Student: The target is protein ACCELERATED CELL DEATH 6-like from Typha angustifolia: MRKKLFKLAMQDKWEEVIEIYKNNPQVQGENLTRAKGTTLHVAISAGKEDVALQLLLEVSKENVEKILKTKNETLSTPLHVAASHGMHRACWNMAERCPTLVTTERNRRGETPLFTAARHGKEDAFFALERWVQRVNPPPKDMRKRDVTHCRREEDGNSILHFAILGEYLGLANEIIEL

The starting minibinder is: SSYESKFRELAREYIEKIRERFGDGSELAMQVVRLLQKLLEKPVSKSLVKRSIMVVFIAIAMANIAGNEELKEILEELKAKLDEILEEVKALEQ

Predicted complex (target, then binder):
């Protein structure tokens, strides 16, 4: 099954890939090859955002977390690959279905998908993912008037998380300058 | 090139604009000024203009998270002008 899916993908026969994917949920979380990852990884790497969105429609709520957390050889999730390609619609879809993907999954470089989008200069993908970071962890009101680049206060866990996020963003900005 | 001069003048203008508005009263604003100063230290190229746009975009996100709407607005203006410079660079490559 996996070899057939990979062969069809390499032949650009995506309608056949989607049909097999739909009818065989067990293959949705399987790496098609060691290096290339799942069907989602392969579709995204091929630049096929509309195909990736169609594949995502076929993923059940019960299986979505496992499938979207599956990593390829570079320890990248499908969201990492989508972020690196600037596929902001696919990024939004995956983040909406499994928001923890944006902040908890790190690839071989130690980067979240958000950082990967920024490193590749993908503004729309970064924006899509950054909105999910804030939606899940909104800043406390009392932090809005303070400089948050230094974590110096004892406070609830949300305040500590926001200080850490701002520090990571500053670090990322400095890394981008040096590219 | 003409866009190199525009880029440097724009960066200096916004460094001063941010310093005038916030002084030393906002650590985030001071960190953004330091980022812009580092950009000025680099040779100007299409690559640097693209990187600067992403740096400013990240700074906008930081200002938004910190709730600093005034800094956010200033940085949005800067980004728009950097986007214009990038379009000029792209047009020259045709």
């Amino acid at each position: 099954m996996r070899k057939k899916l990979f062969k069809l993908a390499m032949q650009d026969k995506w309608e056949e890939v989607i049909e097999i994917y739909k009818n065989n949920p067990q293959v949705q979380g399987e790496n098609l090859t060691r290096a290339k990852g799942t069907t989602l990884h392969v579709a995204i790497s091929a630049g096929k955002e509309d195909v990736a969105l169609q594949l995502l429609l076929e993923v059940s709520k019960e299986n979505v977390e496992k499938i979207l957390k599956t990593k390829n050889e570079t320890l990248s999730t499908p969201l990492h690959v989508a972020a690196s390609h600037g596929m902001h619609r696919a990024c939004w879809n995956m983040a909406e279905r499994c928001p923890t993907l944006v902040t908890t999954e790190r690839n071989r470089r130690g980067e979240t998908p958000l950082f990967t989008a920024a490193r590749h200069g993908k503004e729309d993908a970064f924006f899509a993912l950054e909105r999910w970071v804030q939606r899940v962890n909104p800043p406390p009101k009392d932090m809005r008037k303070r400089d948050v680049t230094h974590c110096r206060r004892e406070e609830d866990g949300n305040s500590i998380l926001h200080f850490a996020i701002l520090g990571e963003y500053l670090g990322l900005a400095n890394e981008i300058i040096e590219l | 090139s003409s866009y190199e001069s525009k880029f440097r003048e724009l960066a200096r203008e916004y460094i001063e604009k941010i310093r005038e508005r916030f002084g030393d009263g906002s650590e985030l604003a001071m960190q953004v000024v330091r980022l812009l100063q580092k950009l000025l230290e680099k040779p100007v190229s299409k690559s640097l203009v693209k990187r600067s746009i992403m740096v400013v975009f990240i700074a906008i996100a930081m200002a938004n998270i910190a709730g600093n709407e005034e800094l956010k607005e200033i940085l949005e203006e800067l980004k728009a002008k950097l986007d214009e410079i990038l379009e000029e660079v792209k047009a020259l490559e045709q």

Tutor: All structures and binding effects here are computed and would need experiments to confirm them.

Student: What does F57L+M62A+N64E+I65E do? Binder F57 touches target F126 and F127, M62 and I65 meet target L166 and Y169, and N64 hydrogen-bonds to target Q134.

Tutor: Predicted affinity falls sharply, and no reliable pose emerges. Lost hydrophobic packing is a plausible cause.

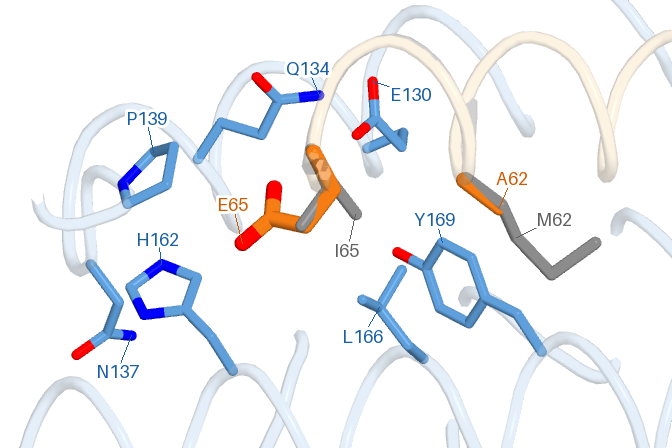
I65E and M62A overlaid on the parent's pose near target L166 and Y169, with old side chains gray, new ones orange and target residues blue. Each close-up shows one of several predicted models, with close polar atoms joined by dashes; the discussion ignores those that don't recur across predictions.

Student: And A61E+N64E+K72L+D83N? A61 touches target E130 and Y169, N64 bonds to target Q134, and D83 lies near target E123.

Tutor: Predicted affinity rises, making this the parent. The pose shifts: E61 meets target F115, and E64 forms a salt bridge with target R146. That pairing may help, as may removing D83's like-charge repulsion.

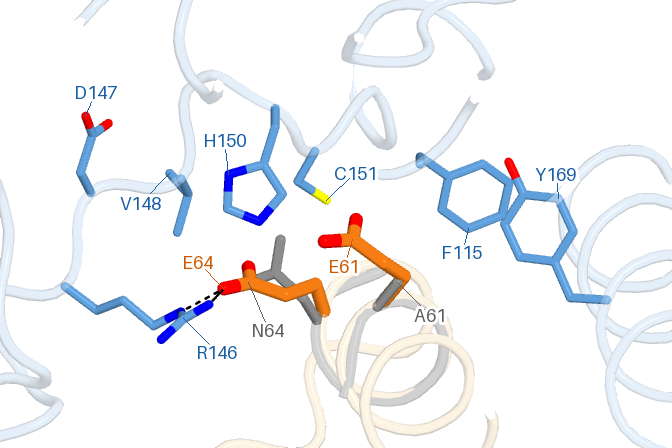
A61E and N64E near target F115 and R146, with the old binder overlaid on the new pose.

Student: What about I53L+E64Y+I65V+A66S, in helix 3? E64 holds that bridge, and I65 contacts target H162, L166 and Y169.

Tutor: It is far inferior by the score. Y64 finds no steady partner, and the shorter V65 misses target Y169; both losses probably matter.

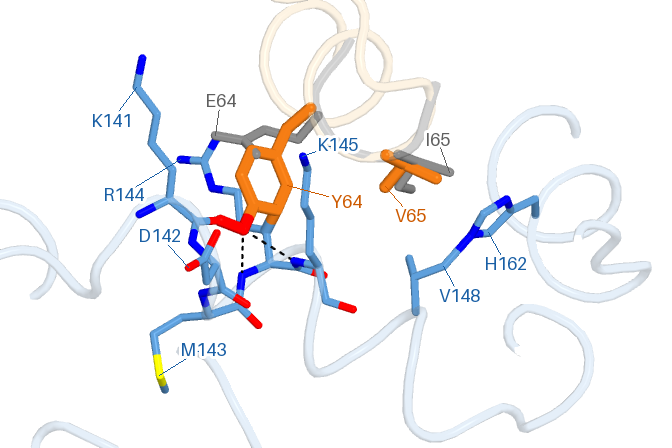
E64Y and I65V near target R144 and H162, with the parent overlaid on the new pose.

Student: R51T+K79S+L86F? R51 hydrogen-bonds to the target's I177 backbone, K79 pairs with target E130, and L86 touches target F127.

Tutor: Predicted affinity decreases greatly, with no dependable placement. Threonine and serine are probably too short to keep those polar links.

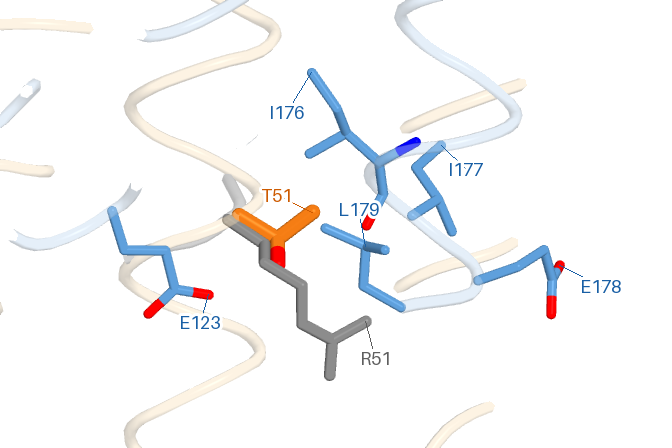
R51T overlaid on the parent's pose near target I176, I177 and L179.

Student: How does K42G+I60V+E64D+E73K fare? K42 and E64 form salt bridges with target E178 and R146.

Tutor: Predicted affinity falls steeply, and both bridges disappear. Aspartate keeps glutamate's charge but may lack its reach, while glycine has no side chain to offer.

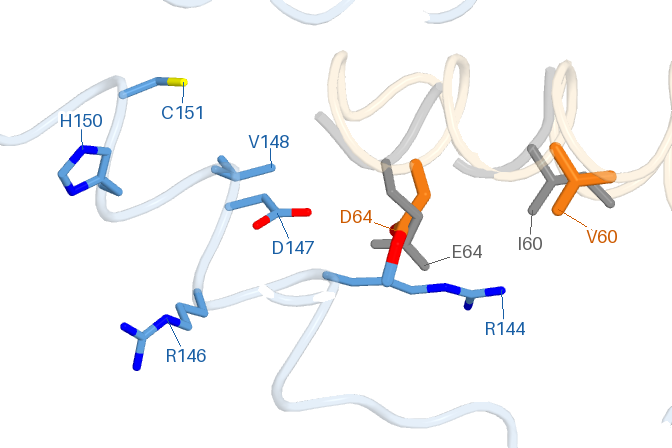
E64D and I60V near target R144 and R146.

Student: L35Y+L39I+E64M? Both helix 2 leucines rest against target I177, and E64 pairs with target R146.

Tutor: Predicted affinity decreases. Y35 keeps target I177 but loses the leucine's contacts with L170 and A173, and I39 disengages. Neutral M64 touches target C151 but cannot form the bridge, another likely cost.

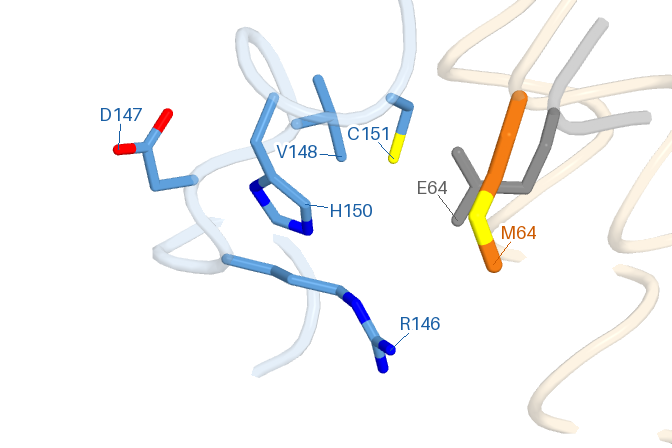
E64M near target R146 and C151.

Student: Consider L35M+K50Q+R51I+I65S. K50 pairs with target D124, R51 bonds to the target backbone, and L35 and I65 supply hydrophobic packing.

Tutor: By the score it is far inferior, and its pose is uncertain. It may give up too many polar and hydrophobic anchors together.

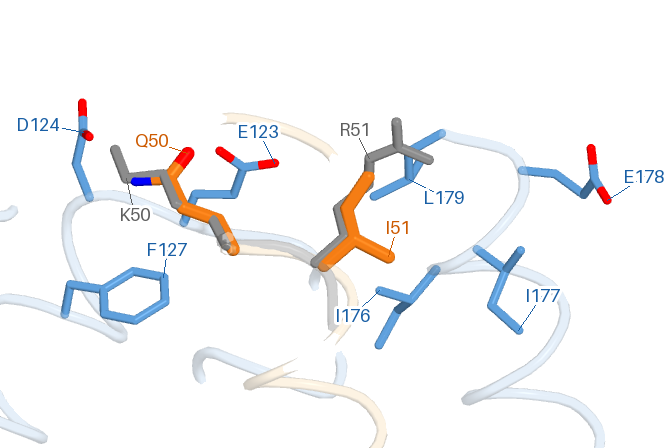
R51I and K50Q overlaid on the parent's pose near target D124 and I177.

Student: Q31L+L39M+M54F? Q31 and L39 touch target L170 and I177, while M54 nestles among target A118, F126, F127 and I176.

Tutor: Predicted affinity falls a long way, without a convincing pose. A rigid ring may not fit where flexible methionine does, though that substitution is not isolated.

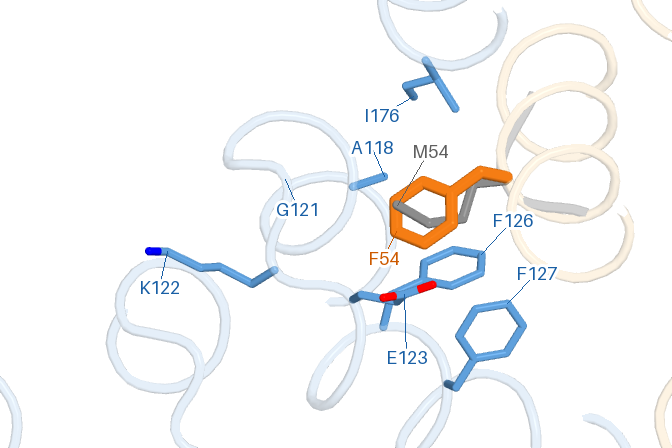
M54F among target A118, F126, F127 and I176.

Student: What of A11L+E76W+K90E? Only E76 has a steady partner, target R146.

Tutor: Predicted affinity increases, and this becomes the parent. In helix 4, W76 lies against target P140 and E90 pairs with target R131; elsewhere, E61 gains target R106. Aromatic packing on proline and complementary charges may share the credit. L11 makes no steady target contact.

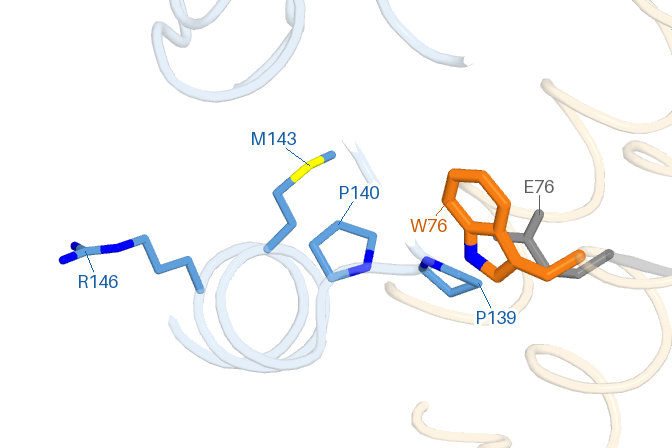
E76W near target P140 and R146.

Student: L39F+E61D+E64K? L39 touches target I177, E61 bridges to target R106, and E64 now rests against target R144.

Tutor: This design is far inferior by the score. D61 hydrogen-bonds to target Y169 but loses the bridge. K64 has no steady partner, perhaps repelled by the target's arginines.

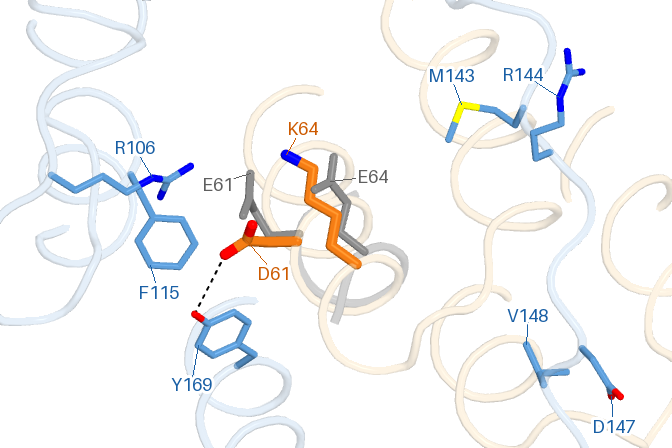
E61D and E64K near target R106, R144 and Y169.

Student: And L35A+I65N+E87A? L35 covers target L170, A173 and I177, and I65 sits among target C151, H162, L166 and Y169.

Tutor: Predicted affinity decreases sharply. Small A35 and polar N65 only graze the target, suggesting that these sites need nonpolar bulk.

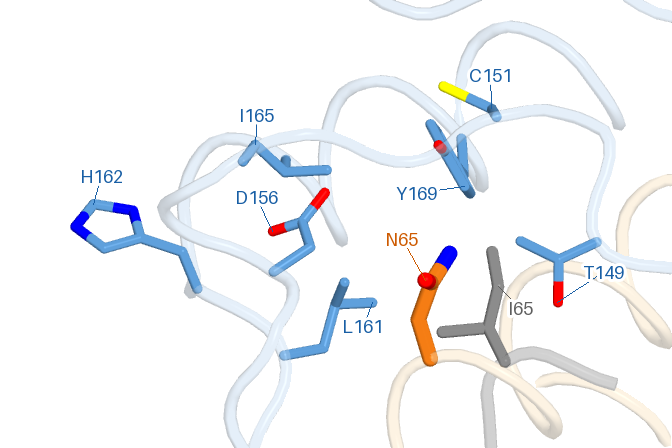
I65N near target C151, H162 and Y169.

Student: How about K38V+I53M+K79Y? K38 hydrogen-bonds to target N174, I53 touches target F127, and K79 pairs with target E130.

Tutor: Predicted affinity falls. M53 keeps its contact, but V38 loses the hydrogen bond, Y79 trades the salt bridge for a hydrogen bond, and binder N83 leaves target E130. The thinner polar network may be responsible.

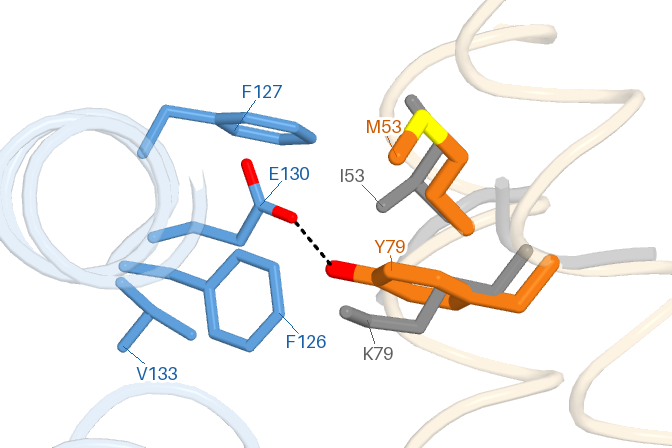
K79Y and I53M near target F127 and E130.

Student: L35Y+I53L+A66P? L35 and I53 sit on their hydrophobic patches, and A66 brushes target L166.

Tutor: There is a large decrease in predicted affinity. Y35 keeps its packing and bonds to the target's L170 backbone, but binder I65 loses target L166 and Y169. Proline may distort helix 3 beside it.

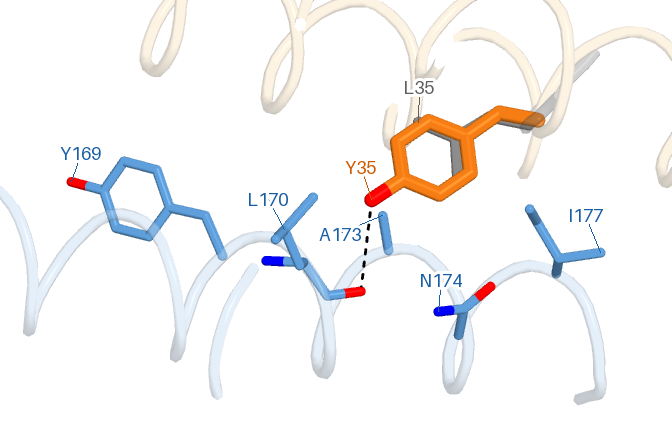
L35Y near target L170, A173 and I177.

Student: L39F+F57I+I65F+E73P? F57 contacts target L114, F115 and F126, and I65 occupies the site by target L166.

Tutor: Predicted affinity falls greatly, and the pose shifts. I57 meets target F126 and E130, while F65 moves to target R152 and R153, perhaps too bulky for the original site. Proline could also disturb helix 4.

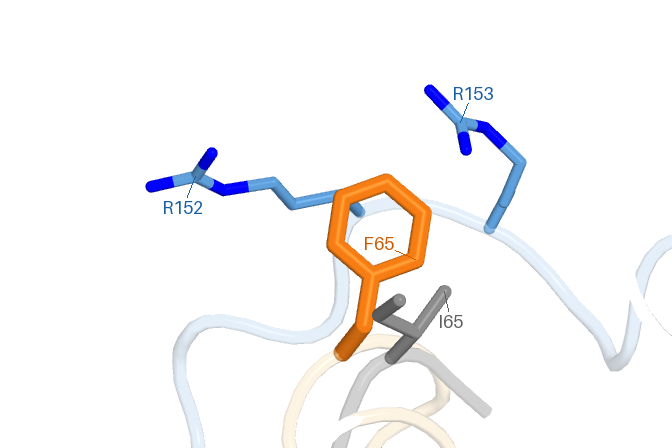
I65F near target R152 and R153, with the parent overlaid on the new pose.

Student: What happens with K50F+E69A+E73Q? K50 now pairs with target E123; the glutamates lack steady contacts.

Tutor: It is inferior by the score. F50 still touches target E123 and F127, and Q73 reaches target M143, but this apparently does not repay the lost salt bridge.

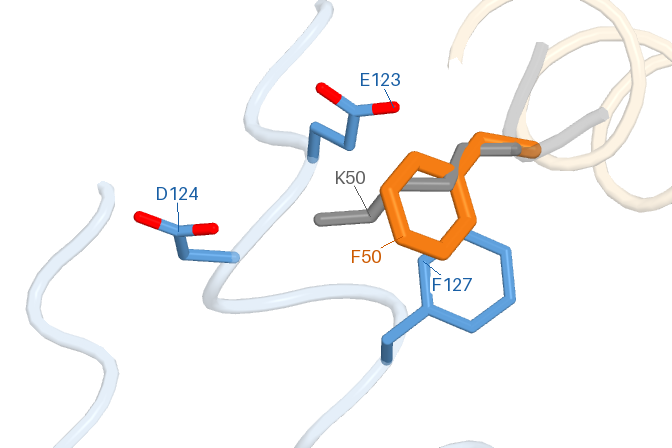
K50F near target E123, D124 and F127.

Student: L39V+K42R+V55I? L39 and V55 touch target I177, and K42 pairs with target E178.

Tutor: Predicted affinity decreases. All three keep their partners, and R42 adds a bond to the target backbone, so local contacts do not explain it. Packing lost at binder L35, M54 and W76 may contribute.

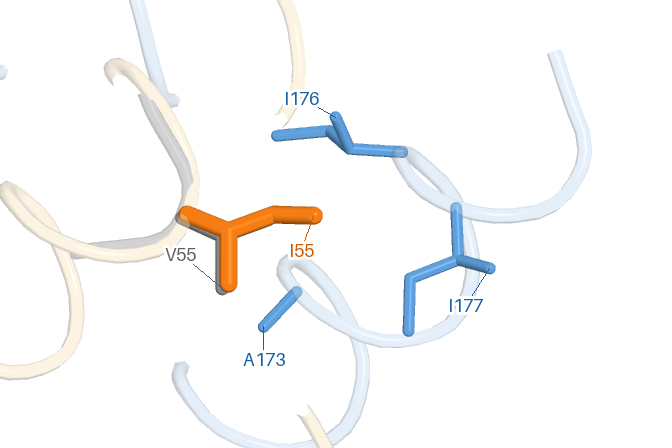
V55I near target A173, I176 and I177.

Student: Which design is best overall?

Tutor: The one carrying A61E+N64E+K72L+D83N and A11L+E76W+K90E. It is far superior to the start by the score, with a confidently predicted interface: SSYESKFRELLREYIEKIRERFGDGSELAMQVVRLLQKLLEKPVSKSLVKRSIMVVFIAIEMAEIAGNEELLEILWELKAKLNEILEEVEALEQ

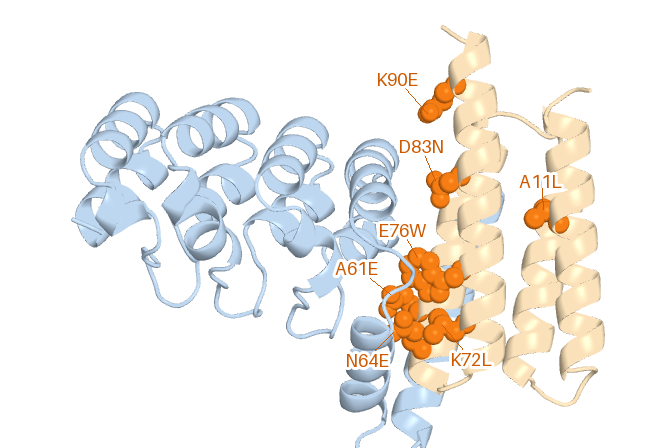
The whole complex, with the target pale blue, the binder pale orange and side chains changed from the start as orange spheres.

Student: What does this target want from a binder?

Tutor: The predictions favor a hydrophobic center: flexible M54 and aromatic F57 by target F126, I58, M62 and I65 around target Y169, and aliphatic L35, L39 and V55 against target I177.

Around it, they favor long, complementary charges: binder K42, K50 and K79 facing target E178, E123 and E130, and binder E61, E64 and E90 near target arginines. Binder K38, R51 and N83 add hydrogen bonds, and W76 covers target P140.

Because substitutions come in groups, individual preferences remain inferences. Still, the predictions argue against shrinking the central side chains or making them polar, placing rings at binder positions 54 or 65, shortening or removing paired charges, and putting proline in the helices.